# Nanobody mutations at the C-terminal end of a Brevundimonas protein

A proline closes the chain of the target, an endonuclease domain-containing protein from Brevundimonas, of which the sequence here may be a single domain. This proline and the acidic tail leading to it form one side of a site that extends across a helix to a strand. The binder is a 114-residue nanobody. Every structure and binding effect described here is computed, and none is measured.

Target sequence: MRAPVLTQKRAKSLRRSMSPPEAAIWLRIRQRVPGRPTFRRQHAIGPFILDFYCASRKLAVEVDGGGHFDQAQAEHDRRRTVWLNGRGVRVVRLLASDVLRDADEAAETIWRHARGDLASEDEVP

Starting nanobody: QVQLVESGGGLVQAGGSLRLSCAASGSISSFYATGWYRQAPGKQRELVAAIFSGGSTKYADSVKGRFTLSRDNAKNTVYLQMNSLKPEDTAVYYCNVLSFRSYWGQGTQVTVSS

Numbering is sequential along each chain, without an antibody scheme. Initially, the nanobody's CDR1 lies along the target strand from Val92 to Leu95, CDR3 meets the helix around Glu105, and CDR2 and the framework meet the tail, where binder Tyr37 holds target Pro125. Each round mutates the running best, at first the starting nanobody, and is compared with it.

## Ser29Ala

Ser29, in CDR1, rests against target Leu94 and hydrogen bonds to Asp98 and the Leu95 backbone. When binding of the Ser29Ala variant is assessed, it is predicted to be much weaker than that of the running best. No reliable bound structure emerges. Alanine is serine without the hydroxyl, so that group's hydrogen bonding probably helps anchor the loop.

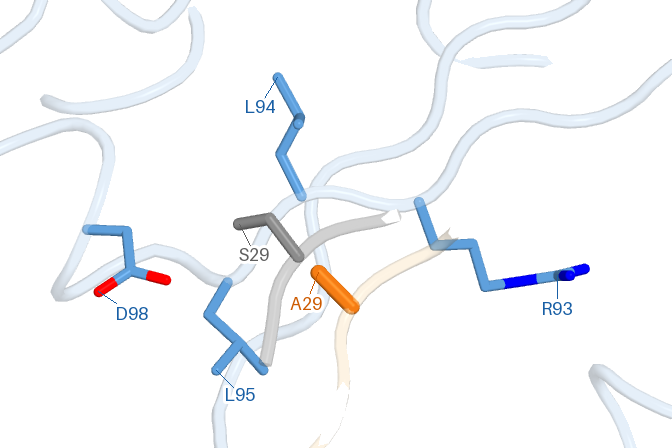
Ser29Ala beside target Leu94, Leu95 and Asp98, with the old side chain gray, the new one orange and target residues blue. Dashes in these pictures mark polar contacts in a single prediction; the text follows the consensus of the predictions, so the two can differ.

## Ser29Phe and Tyr32Gln

Both mutations fall in CDR1, where Ser29 bonds to target Leu95 and Asp98 and Tyr32 leans on target Arg112. Predicted binding worsens sharply, and the variant's placement is uncertain. Phenylalanine puts bulk where a small hydroxyl sat, while glutamine removes a ring from beside the arginine. Either could be responsible.

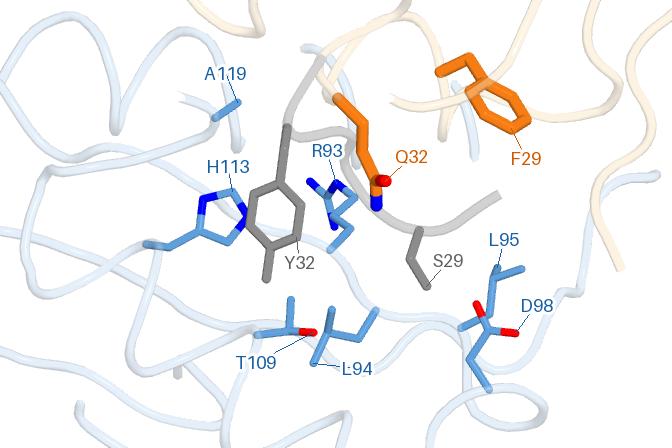
Ser29Phe and Tyr32Gln with target Leu94, Asp98, Thr109 and His113.

## Ile28Gly and Ser29Asn

In CDR1, Ile28 only grazes target Leu95, while Ser29 bonds to its backbone. Together, Ile28Gly and Ser29Asn strongly disfavor binding in the prediction, leaving no dependable complex. Asparagine can form hydrogen bonds but may be too long for this spot, and glycine may loosen the loop.

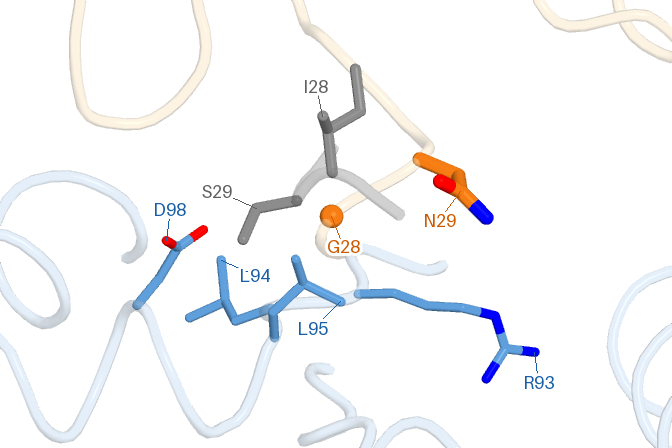
Ile28Gly and Ser29Asn near target Arg93, Leu95 and Asp98.

## Ala33Gly

Ala33 of CDR1 makes only a glancing contact with target Val124. The glycine variant is predicted to bind less strongly than the running best and has no well-defined position on the target. So faint a contact hardly explains the loss, although added backbone flexibility might.

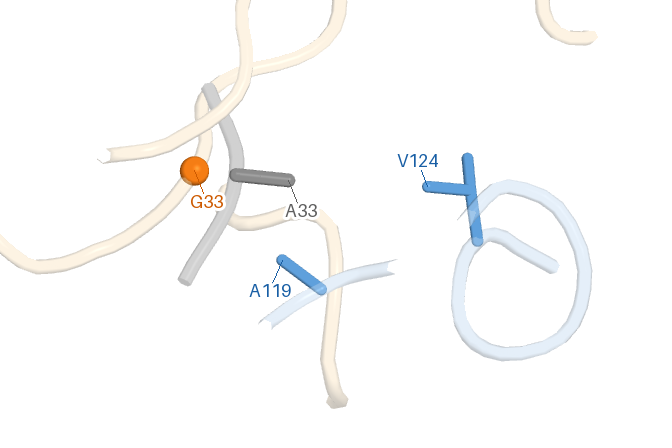
Ala33Gly with target Ala119 and Val124.

## Phe100Thr

Phe100, in CDR3, lies across target Asp98, Asp102, Glu105 and Ala106. Modelled binding with Phe100Thr worsens, and the docking becomes uncertain. Although the patch is acidic, Ala106 and the carbon stems of the acids offer nonpolar surface, which a short, polar threonine probably covers poorly.

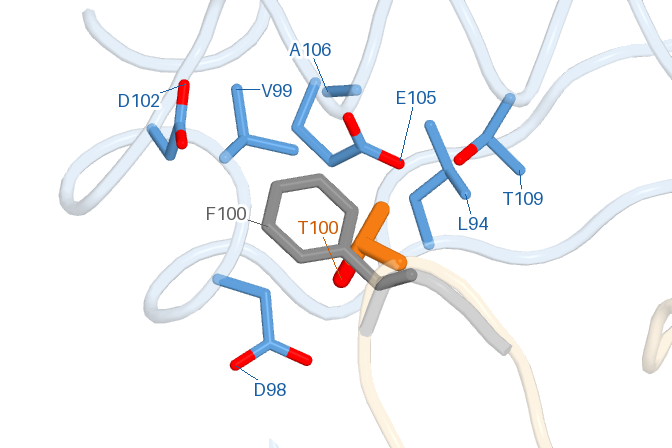
Phe100Thr facing target Asp98, Asp102, Glu105 and Ala106.

## Ser27Gly

Ser27 sits early in CDR1, against target Leu95. Glycine here is predicted to disfavor binding and yields no trustworthy structure of the complex. Removing the side chain may cost both that contact and some of the loop's rigidity.

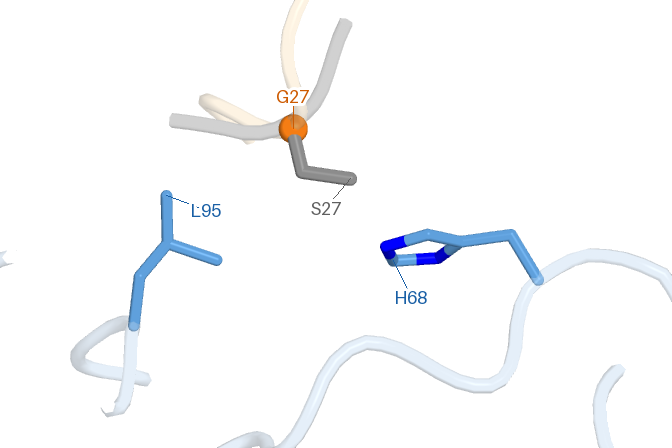
Ser27Gly with target His68 and Leu95.

## Ser29His and Phe31Asn

Within CDR1, Ser29 bonds to target Leu95 and Asp98, and Phe31 just brushes target His113. This variant is expected to bind far less strongly than the running best, and the model cannot place it with confidence. Histidine may crowd the strand, and Phe31 may support the loop's shape, but the two effects cannot be separated.

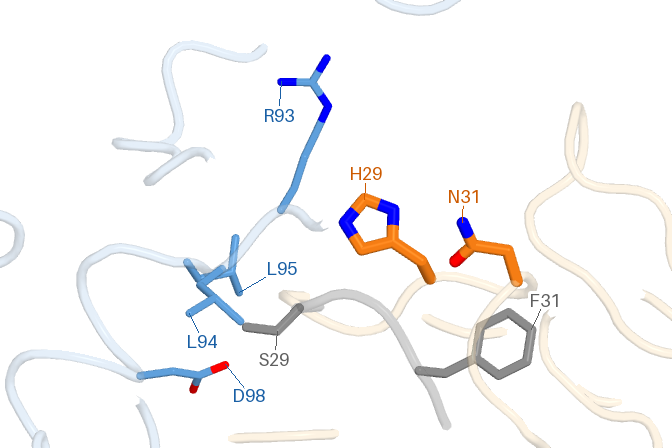
Ser29His and Phe31Asn, with target Arg93, Leu94, Leu95 and Asp98.

## Ser29Leu and Tyr32Ala

These CDR1 mutations replace the serine beside target Leu94 and the tyrosine against target Arg112. Computed binding worsens greatly, with no settled arrangement of the chains. Leucine cannot make the hydroxyl's hydrogen bonds and alanine cannot cover the arginine, so both plausibly contribute.

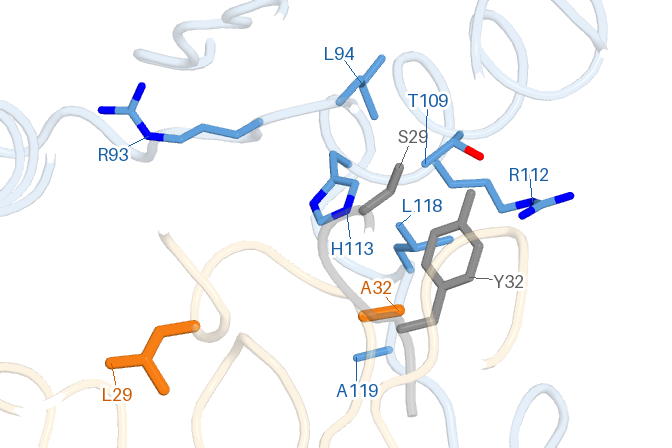
Ser29Leu and Tyr32Ala with target Leu94, Thr109, Arg112 and His113.

## Tyr32Glu

Here Tyr32 alone changes, exchanging the ring that lies on target Arg112 for an acid. The mutation strongly disfavors predicted binding, and no credible complex forms in the model. A salt bridge to the arginine is chemically possible, but the result suggests that the ring's broad surface matters more, as the earlier glutamine and alanine variants also allow.

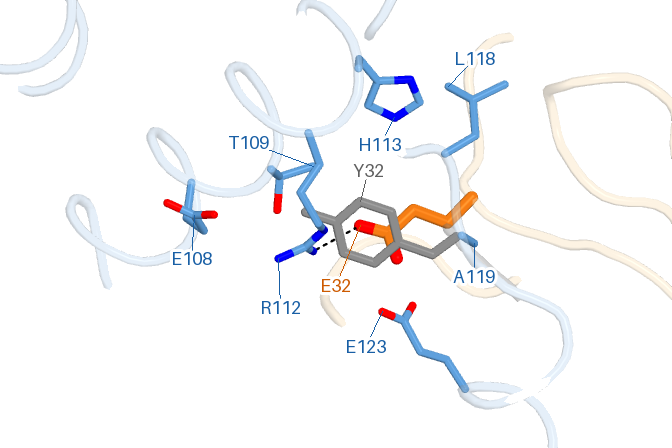
Tyr32Glu among target Glu108, Arg112, His113 and Glu123.

## Phe100Leu

Leucine now replaces the CDR3 ring that covers target Asp98, Asp102, Glu105 and Ala106. The variant is predicted to bind more strongly and becomes the running best.

Leu100 keeps the contacts with Asp98, Glu105 and Ala106, leaves Asp102 and reaches Thr109. CDR2 also adjusts: binder Ser53 gains a hydrogen bond to target His113, and binder Phe52 parts from target Ser120 and Glu121, now resting on Ala119. Leucine probably fits the helix surface better than a flat ring while supplying the nonpolar bulk that threonine lacks.

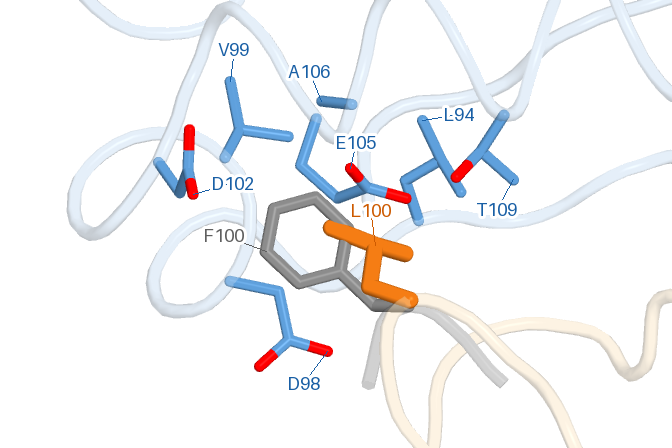
Phe100Leu with target Asp98, Asp102, Glu105, Ala106 and Thr109.

## Leu100Arg

Leu100, now carried in CDR3, touches target Asp98, Glu105, Ala106 and Thr109. With arginine in its place, predicted binding worsens steeply and the binding mode is unresolved. The nearby acids apparently do not compensate for putting a long, charged side chain where nonpolar packing is favored.

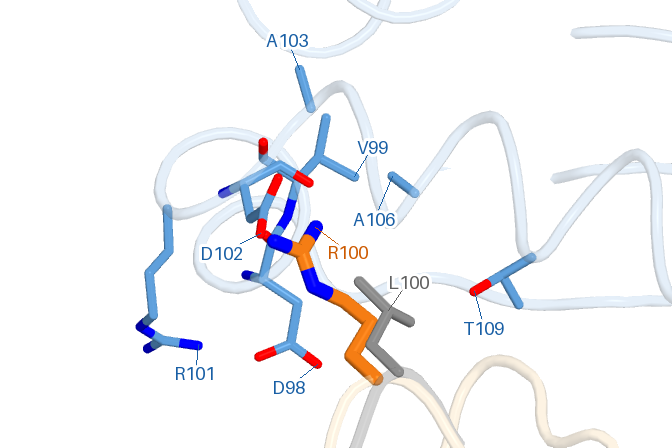
Leu100Arg near target Asp98, Asp102, Ala106 and Thr109.

## Ser27Met and Leu100Tyr

Ser27 of CDR1 touches target Leu95, and Leu100 of CDR3 sits against target Ala106 and its neighbors. The pair of mutations heavily disfavors modelled binding, leaving no reliable structure. Tyrosine restores a ring at position 100 and adds a hydroxyl, which may fit poorly, but the longer methionine could equally be responsible.

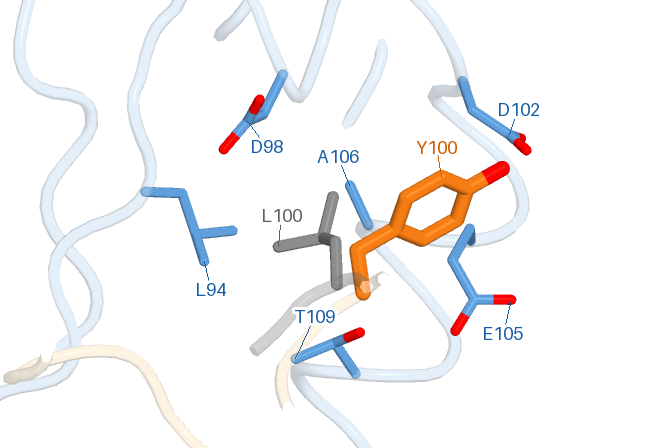
Leu100Tyr with target Asp98, Glu105, Ala106 and Thr109.

## Ser29Leu and Ser102Tyr

Ser29 ties CDR1 to target Leu95 and Asp98, whereas Ser102 of CDR3 has no lasting contact with the target. The variant is predicted to bind much less strongly than the running best, and its orientation is uncertain. Every earlier replacement of Ser29 accompanies a large predicted loss, so the leucine could suffice to explain this one. Little can be concluded about Tyr102.

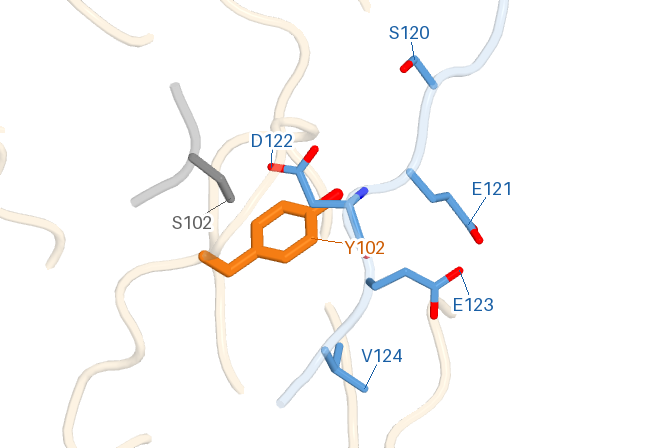
Ser102Tyr beside target Asp122, Glu123 and Val124.

## Ser27Gly and Phe52Thr

Ser27 in CDR1 meets target Leu95, and Phe52 in CDR2 rests on target Ala119. Expected binding worsens markedly, without a convincing docked structure. Ser27Gly is already unfavorable alone in the starting nanobody. Losing the ring against the tail may add to the cost, although threonine is not tested separately.

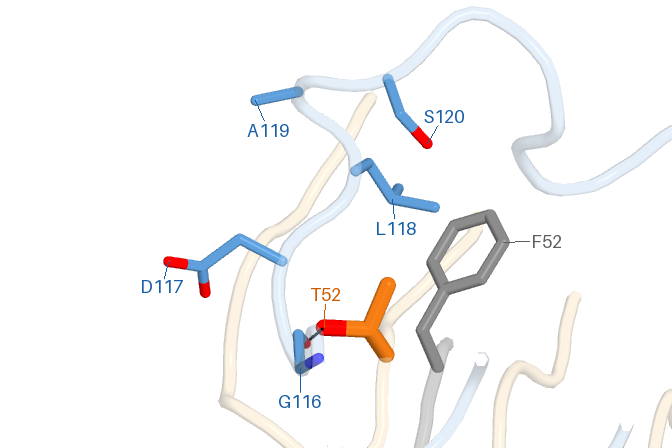
Phe52Thr with target Asp117, Leu118 and Ala119.

## Ser53Pro

In the running best, Ser53 of CDR2 hydrogen bonds to target His113. Proline here strongly disfavors binding in the calculation, and no dependable interface is found. It lacks both the hydroxyl and the backbone NH and restricts the turn, so a lost bond, a distorted loop or both may be the cause.

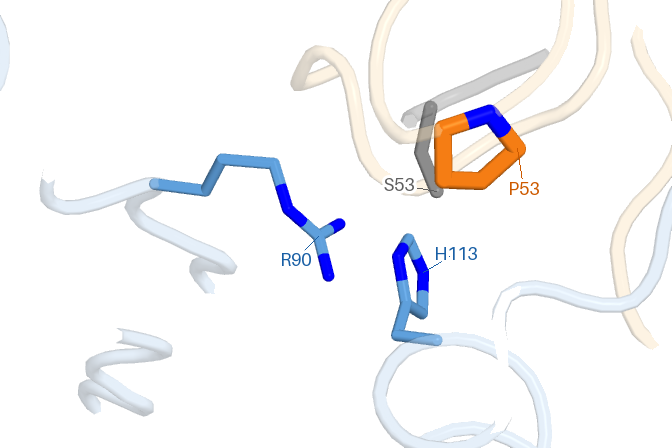
Ser53Pro with target Arg90 and His113.

## Ser27His and Leu98Ile

Ser27 of CDR1 lies against target Leu95, while the binder's Leu98, in CDR3, has no consistent target contact. The variant is predicted to bind far more weakly than the running best and cannot be positioned reliably. Histidine may be too bulky, or isoleucine's branching near the backbone may disturb CDR3. The contacts do not decide between them.

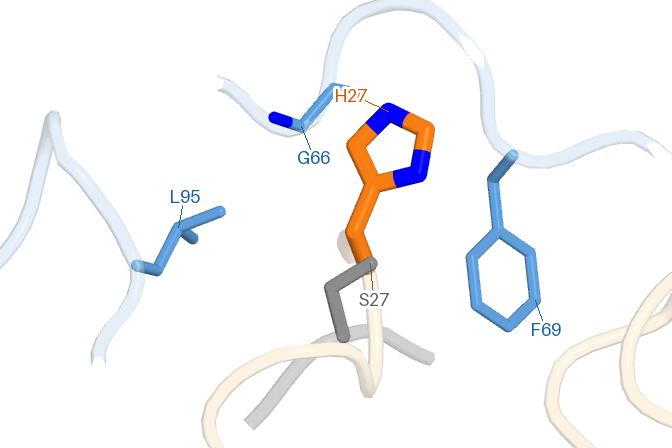
Ser27His near target Gly66, Phe69 and Leu95.

## Phe52Trp and Ser102Tyr

Phe52 of CDR2 rests on target Ala119, and Ser102 of CDR3 forms no persistent contact. With both mutations, predicted binding improves greatly, and the variant becomes the running best.

Trp52 lies against target Asp117, Leu118 and Val124. Tyr102 hydrogen bonds to the backbone of target Asp122 and Val124 and presses on Pro125, which binder Ala33, Ala50 and Asn96 now touch as well. The larger aromatic side chains appear to enclose the tail, though neither can be credited alone. The earlier loss with Tyr102 now looks more likely to stem from Ser29Leu.

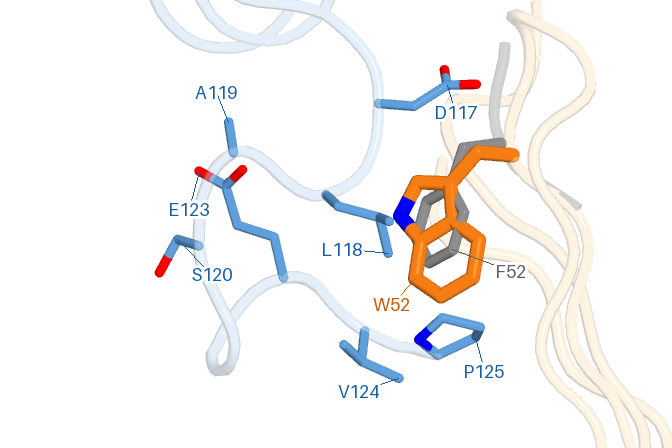
Phe52Trp with target Asp117, Leu118, Val124 and Pro125.

## The resulting nanobody

The best design overall carries Phe52Trp, Phe100Leu and Ser102Tyr. It is predicted to bind far better than the starting nanobody, and its interface is modelled with confidence.

Final sequence: QVQLVESGGGLVQAGGSLRLSCAASGSISSFYATGWYRQAPGKQRELVAAIWSGGSTKYADSVKGRFTLSRDNAKNTVYLQMNSLKPEDTAVYYCNVLSLRYYWGQGTQVTVSS

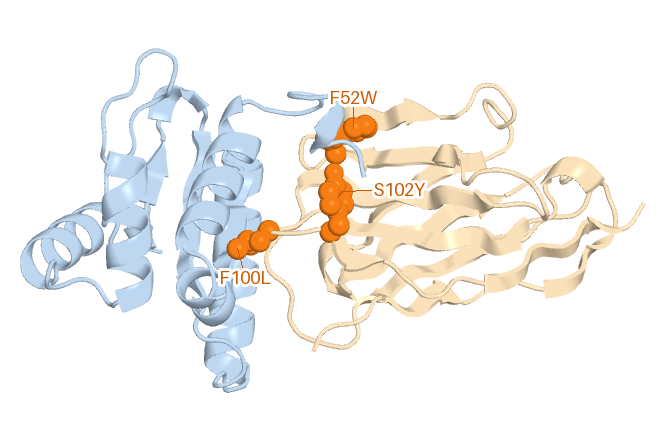
The final complex, with the target pale blue, the binder pale orange and the side chains that differ from the start as orange spheres.

## What the target asks of a binder

Along the target strand, the predictions favor small polar residues. Binder Ser29 bonds to target Leu95 and Asp98, Ser30 pairs with the backbone of target Arg93, and Ser27 touches Leu95. Even alanine is disfavored at position 29, and no variant with a larger residue at 27 or 29 fares well, though these all carry a second mutation.

On the helix, they favor leucine at binder position 100, against target Ala106 and Thr109, over phenylalanine, threonine or arginine. They also favor keeping binder Tyr32 against target Arg112 and binder Ser53 bonded to target His113.

At the tail, they favor binder Trp52 and Tyr102 together, joining Tyr37 around target Val124 and Pro125, while the CDR2 backbone from Gly54 to Ser56 bonds to target Asp117.

The predictions argue against glycine at binder positions 27 and 33, proline at 53, and replacing packed side chains at 32 or 100 simply to match a nearby target charge.